# Mutating a nanobody against dynein light chain

The nanobody covers a patch of dynein light chain made up of one helix face, the N-terminal loop, and a strand with its adjoining turn. Every gain, loss and tie described here is a computed estimate rather than a measurement, as is every structure.

Target sequence: MVDPRPTIKNADMAEDMQQEAVECAVRAFEKYTVEKDIAAFMKKEFDKKYGSTWHCIVGRNFGSYVTHETKHFIYFYLDQIAILLFKSG

Starting binder: EVQLVESGGGLVQPGGSLRLSCAASGFIFGRFYMSWVRQAPGKGLEWVADINSDGSETYYVDSVKGRFTISRDNAKKSLYLQMNSLRAEDTAVYYCARTVKLGPDSTWITHRGQGTLVTVSS

Structure prediction before any mutation:
Amino acid sequence: MVDPRPTIKNADMAEDMQQEAVECAVRAFEKYTVEKDIAAFMKKEFDKKYGSTWHCIVGRNFGSYVTHETKHFIYFYLDQIAILLFKSG
Amino acid sequence: EVQLVESGGGLVQPGGSLRLSCAASGFIFGRFYMSWVRQAPGKGLEWVADINSDGSETYYVDSVKGRFTISRDNAKKSLYLQMNSLRAEDTAVYYCARTVKLGPDSTWITHRGQGTLVTVSS
Repeated sequence: MVDPRPTIKNADMAEDMQQEAVECAVRAFEKYTVEKDIAAFMKKEFDKKYGSTWHCIVGRNFGSYVTHETKHFIYFYLDQIAILLFKSG
Repeated sequence: EVQLVESGGGLVQPGGSLRLSCAASGFIFGRFYMSWVRQAPGKGLEWVADINSDGSETYYVDSVKGRFTISRDNAKKSLYLQMNSLRAEDTAVYYCARTVKLGPDSTWITHRGQGTLVTVSS
């Protein structure tokens, strides 16, 4: 059996967009080590592909309280790094 | 371009040892978890061992615990698997894999090398 990619449980987002968020995060990890640069990369890529305005928070330990457009919210871990990505505006 | 190149496979008798190596390039090696996965003839992929980014934590499938040791050298961008007390059931193509965790129970292979064949036979 090939290695399955699990469904992300903390998302309000179409599945193809969720896959893009994860793949975008992996590309960011390949290029950047600083969390703010990872967040900037992801925000810019999502603005470009899906229209503005996206927001992205990357860190190990943070609280958040946000308002987002329906079907445009994802919160996931990539290893030990939490990534919050959502559209609002 | 991400590249993972395995080496060190071969034919070995039961009870023997082999050391697999993986040379990584094209990404920040010390950023990622790394894994060894294997595929026995006619079977699916089996996760063998994982190691976190700095090498401080390792995990093994039960069938290899005590016999296999995963390690990494971030300065050399290399991953290793020391395989001792080899058995016929260890015969497989072994792949070096770059992996990420997507949640407490979820691991995803982001890239896999071409593999190196290990044959354990009399």

Numbering runs sequentially along each chain, without an antibody scheme. Each round mutates the parent, the best design so far.

## Round 1: V100A+S106W+T110F

How is binding affected by V100A+S106W+T110F? Negatively, by prediction, so the parent stays. In the parent's CDR3, Val100, Ser106 and Thr110 rest on target Leu78, Pro6 and Val26, respectively. The variant has no reliable placement, and no single mutation can be blamed.

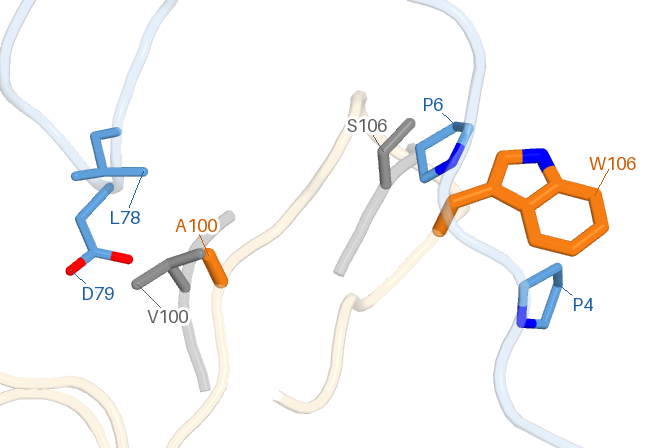
S106W and V100A overlaid on the parent's pose near target Pro6 and Leu78, with old side chains gray, new ones orange and target residues blue. Here and below, any dashes link polar atoms that lie close in one sampled model; only those that persist from model to model count as bonds in the text.

## Round 2: I28W+F32I+W108Q

Would I28W+F32I+W108Q be a gain or a loss for binding? A predicted loss. Binder Ile28 lies against target Glu30 and Lys31, Phe32 against Phe29 and Glu30, and Trp108 against Arg5, Val22 and Val26. Disturbing all three may spoil the fit along the helix, though the new pose is uncertain.

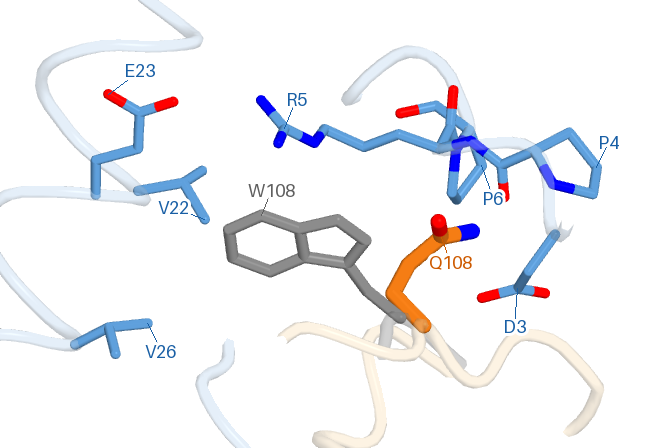
W108Q overlaid on the parent's pose near target Arg5, Val22 and Val26.

## Round 3: V100K

What does V100K do to binding? It is predicted to impair it. Binder Val100 meets target Leu78, while the lysine variant cannot be placed confidently. A long, charged side chain probably suits this nonpolar spot poorly.

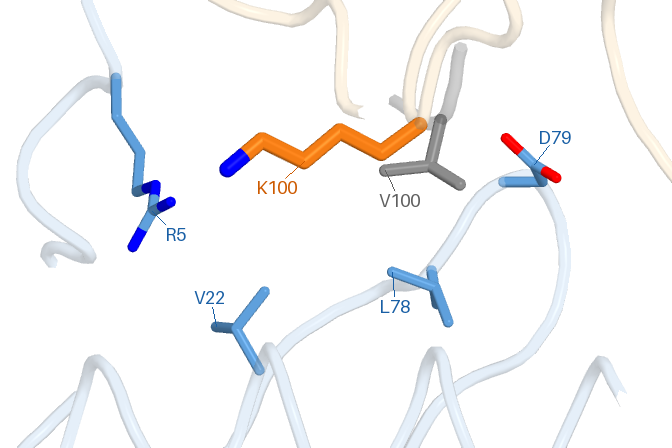
V100K overlaid on the parent's pose near target Val22 and Leu78.

## Round 4: K101N

Does K101N make this a weaker binder? No, a stronger one by prediction, and it becomes the parent. Both residues hydrogen-bond to target Asp79 through their backbone. The benefit may be indirect: binder Leu102 trades target Pro6 for Ile8 and gains a backbone bond with Tyr77, while binder Arg31 gains one to target Phe29's backbone.

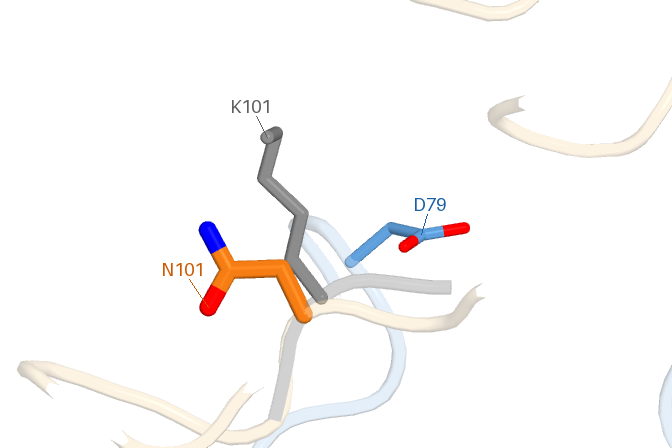
K101N beside target Asp79.

## Round 5: W108L

How does W108L affect binding? Negatively, in the model. Binder Trp108 now spans target Arg5, Pro6, Gln19 and Val22 and hydrogen-bonds to Pro6's backbone. Leucine lacks both the broad ring and its donor nitrogen, which may explain why no dependable pose emerges.

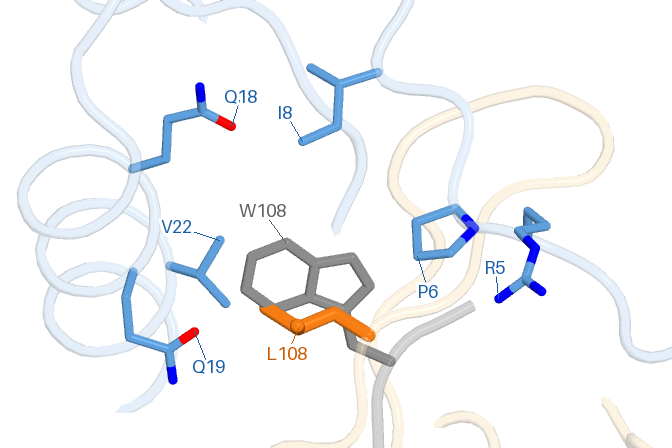
W108L among target Arg5, Pro6, Gln19 and Val22.

## Round 6: T99V

Is T99V a gain or a loss? A computed gain, and it is carried forward. Binder Thr99 only grazes target Asp79. Valine swaps its hydroxyl for a methyl and makes no lasting target contact, so the contacts do not explain the improvement.

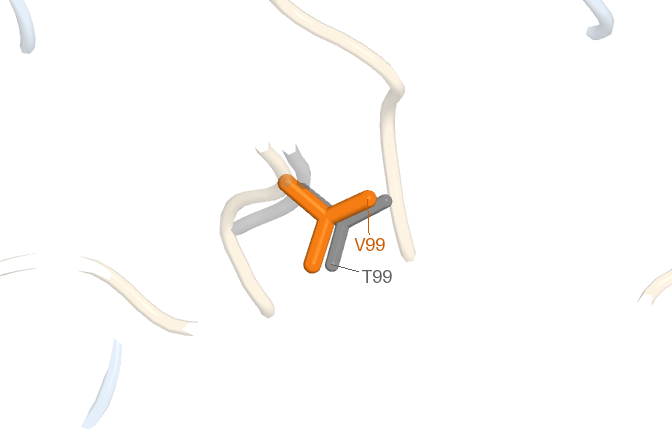
T99V, with no target residue close enough to draw.

## Round 7: W108L

What does W108L do to binding in this new parent? It is predicted to impair it greatly. Tryptophan covers target Arg5, Pro6, Ile8, Gln19 and Val22 and bonds to Pro6's backbone, whereas leucine merely brushes Pro4 and Val22. The binder shifts, and its Arg31 loses hydrogen bonds to target Phe29 and Tyr32. Leucine seems too small to hold this arrangement.

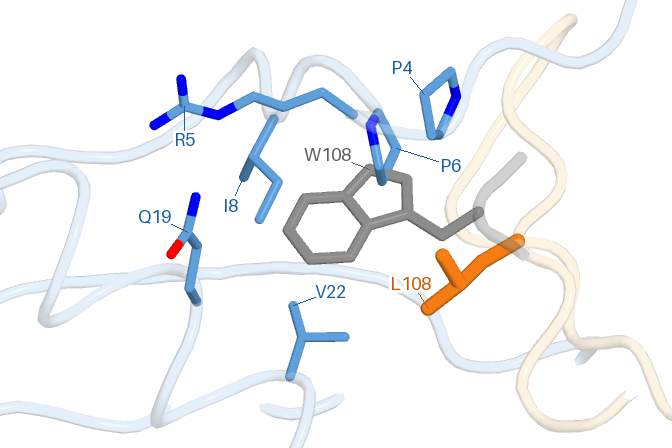
W108L near target Pro4, Pro6, Ile8 and Val22.

## Round 8: R31N+Y33H+N101K

Might R31N+Y33H+N101K weaken binding? No, predicted binding strengthens, making this the parent. Binder Asn31 keeps arginine's bonds to the backbone of target Phe29 and Tyr32, and trades packing on Phe29 and Thr33 for a hydrogen bond to Thr33. Binder His33 and the restored Lys101 preserve the contacts with target Asp79.

Binder Phe27 and Ile28 also settle against target Glu30, with Ile28 adding a backbone bond, while binder Leu102 and Trp108 lose their hydrogen bonds. A closer CDR1 fit may outweigh those losses, but no one mutation can claim the credit.

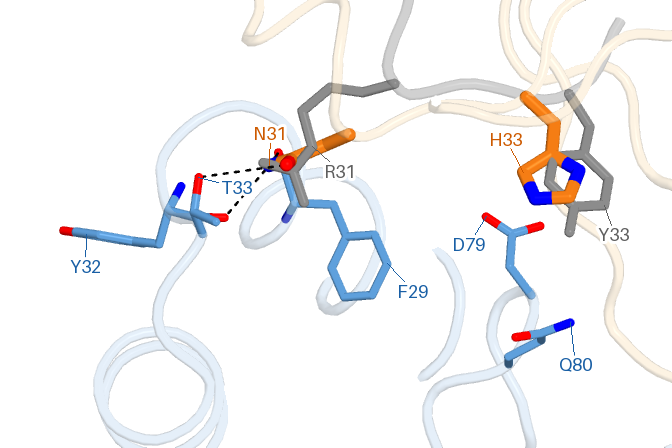
R31N and Y33H with target Phe29, Tyr32, Thr33 and Asp79.

## Round 9: W108Y

How is binding affected by W108Y? Very negatively, by prediction. Binder Trp108 here covers target Val22, Glu23 and Val26, while the smaller tyrosine sits on Pro6 instead. Some contacts with target Thr33 and Asp79 also disappear, suggesting that the wider interface loosens.

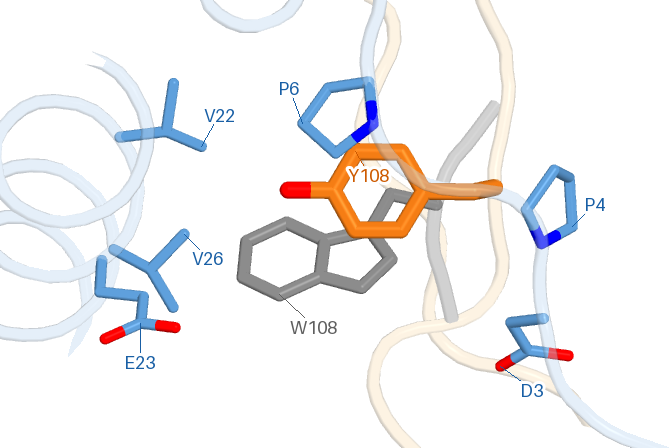
W108Y near target Pro6, Val22, Glu23 and Val26.

## Round 10: S53N+W108Y+T110D

Would S53N+W108Y+T110D be a gain or a loss? A predicted gain, and all three are kept. Binder Tyr108 again leaves the helix for target Pro6. Binder Asn53 newly grazes target Asp79, and Asp110 only skims target Val26, where threonine packed. Binder His33 gains a hydrogen bond to target Asp79, while binder Asn31 and Lys101 each lose one.

Since W108Y alone fares badly in the same parent, one or both companions apparently compensate. The contacts do not make clear how.

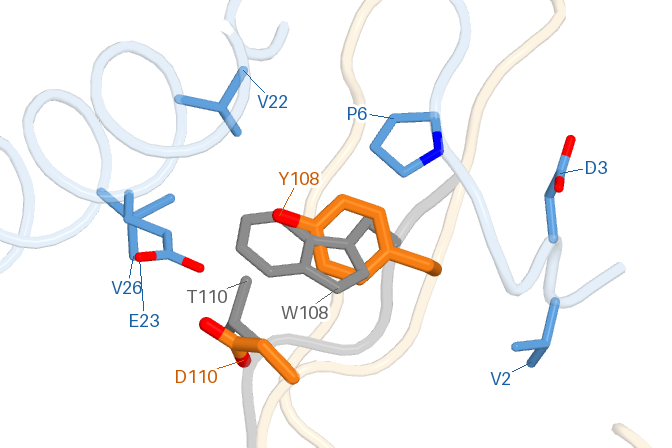
W108Y and T110D near target Pro6, Val22 and Val26.

## Round 11: N31R+S106Y+Y108L

What does N31R+S106Y+Y108L do to binding? It sharply impairs modelled binding. In the parent, Asn31 bonds to the backbone of target Phe29 and Tyr32, Ser106 brushes target Pro6 and Thr7, and Tyr108 rests on Pro6. The variant has no trustworthy pose. Leucine at 108 is a suspect, given earlier rounds, but is not isolated here.

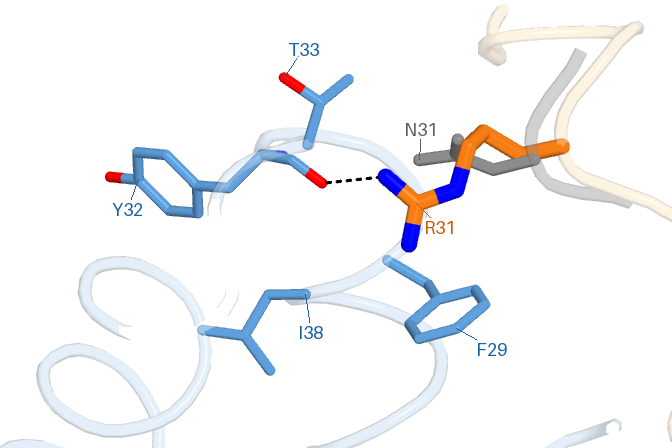
N31R near target Phe29, Tyr32 and Thr33.

## Round 12: N31Y

Does N31Y make this a weaker binder? Yes, much weaker by prediction, with no reliable placement. Binder Asn31 offers a compact amide to the backbone of target Phe29 and Tyr32, and a rigid tyrosine ring probably cannot reproduce those hydrogen bonds.

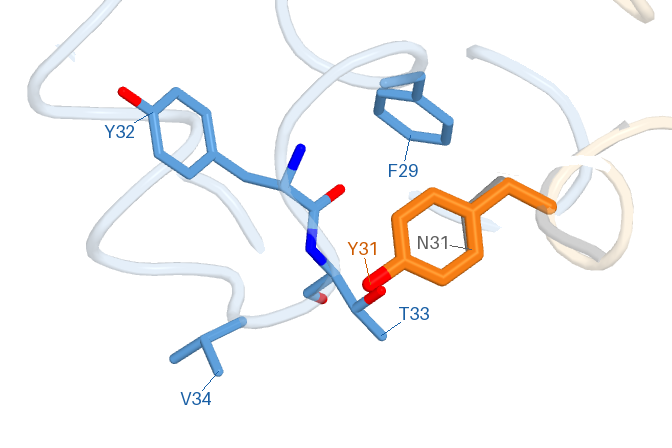
N31Y overlaid on the parent's pose near target Phe29, Tyr32 and Thr33.

## Round 13: L102Y+D105L+Y108Q

How does L102Y+D105L+Y108Q affect binding? Very negatively in the model, and the pose moves. Binder Leu102 sits on target Pro6 and Val22, whereas tyrosine meets Val22 and Leu78. Binder Leu105 loses aspartate's slight touch on target Lys9, and Gln108 loses tyrosine's hold on Pro6. Uncovering that nonpolar proline may contribute, though the three effects cannot be separated.

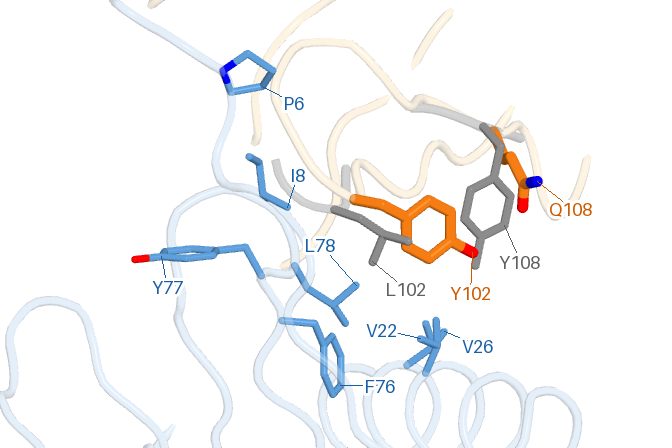
L102Y and Y108Q near target Pro6, Val22 and Leu78.

## Round 14: T107S

Is T107S a gain or a loss? Neither, by prediction, so the parent keeps threonine. Binder Thr107 skims target Met1 and Val2, and serine skims Pro6. The lost methyl seems to matter little at such a light contact.

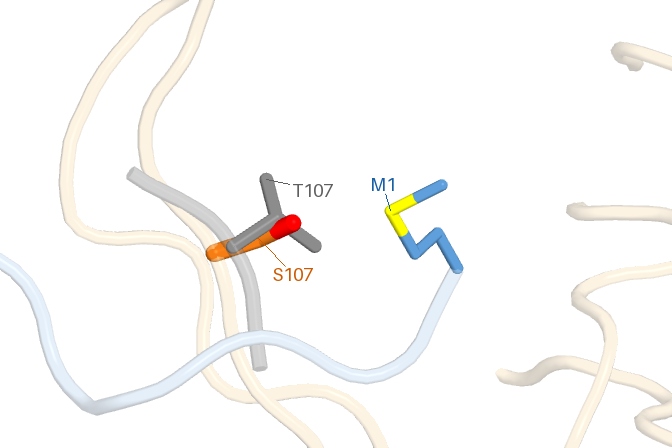
T107S near target Met1.

## Round 15: N53G+R98G+D105L

What does N53G+R98G+D105L do to binding? It severely impairs predicted binding and leaves the pose unresolved. Binder Arg98 lies against target Glu30 and forms a salt bridge that glycine cannot make. Binder Asn53 and Asp105 only brush target Asp79 and Lys9. The missing bridge is a plausible cause, but is not tested alone.

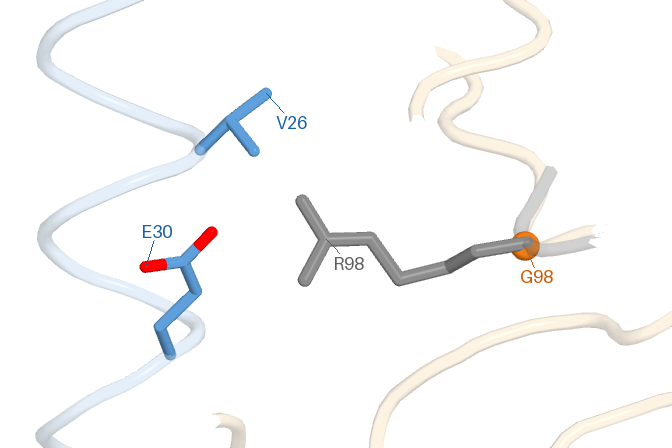
R98G overlaid on the parent's pose near target Val26 and Glu30.

## Round 16: I28T+H33W+T107R

Might I28T+H33W+T107R make this a weaker binder? Yes, it is expected to be far weaker. Binder Thr28 keeps the backbone bond with target Glu30 and adds another hydrogen bond, but gives up isoleucine's packing on Glu30, Lys31 and Tyr32. Binder Trp33 bonds to target Asp79 without histidine's packing, and Arg107 grazes target Asp3 instead of Met1 and Val2. The extra bond apparently cannot repay the lost fit.

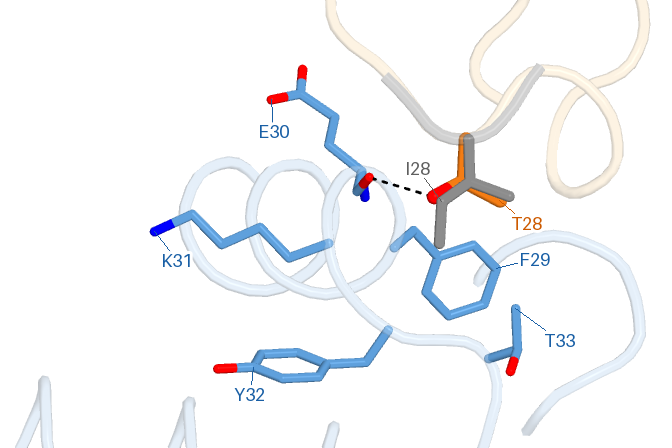
I28T beside target Glu30, Lys31 and Tyr32.

## The resulting design

The best design comes from round 10 and carries R31N+Y33H+S53N+T99V+W108Y+T110D. It is predicted to bind far better than the starting nanobody, with a confidently modelled interface.

Final binder: EVQLVESGGGLVQPGGSLRLSCAASGFIFGNFHMSWVRQAPGKGLEWVADINNDGSETYYVDSVKGRFTISRDNAKKSLYLQMNSLRAEDTAVYYCARVVKLGPDSTYIDHRGQGTLVTVSS

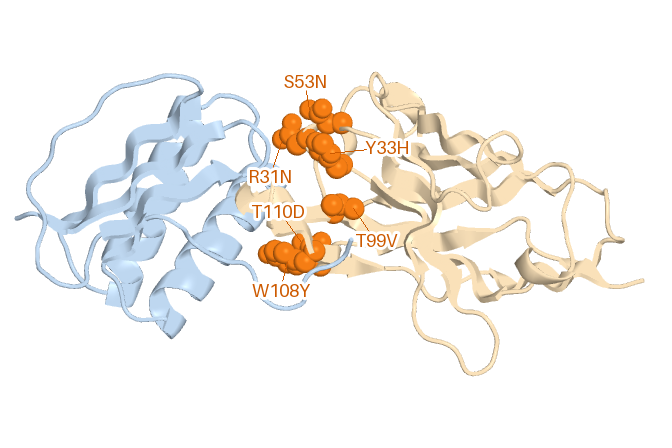
The final complex, with the target pale blue, the binder pale orange and side chains that differ from the start as orange spheres.

## What this target wants

The predictions favor a CDR1 fitted closely around target Phe29 through Tyr32, with hydrophobic Phe27, Ile28 and Phe32 for packing and Asn31 to donate hydrogen bonds to the target's backbone. They also favor partners for two target acids: positively charged Arg98 for Glu30, and His33 with the backbone of binder position 101 for Asp79.

In CDR3, the favored design sets aliphatic Val100 on target Val26, Leu102 on Pro6 and Val22, and Ile109 on Val2, which framework Trp47 also covers. Binder position 108 does best with an aromatic ring: tryptophan, or tyrosine when accompanied by S53N+T110D. Valine is preferred to threonine at binder position 99, despite making no steady contact.

The predictions argue against lysine at binder position 100, tyrosine at 31 and leucine at 108. Less directly, since the evidence comes from combined mutations, they discourage removing the Arg98 salt bridge or trading Ile28's packing for a polar contact.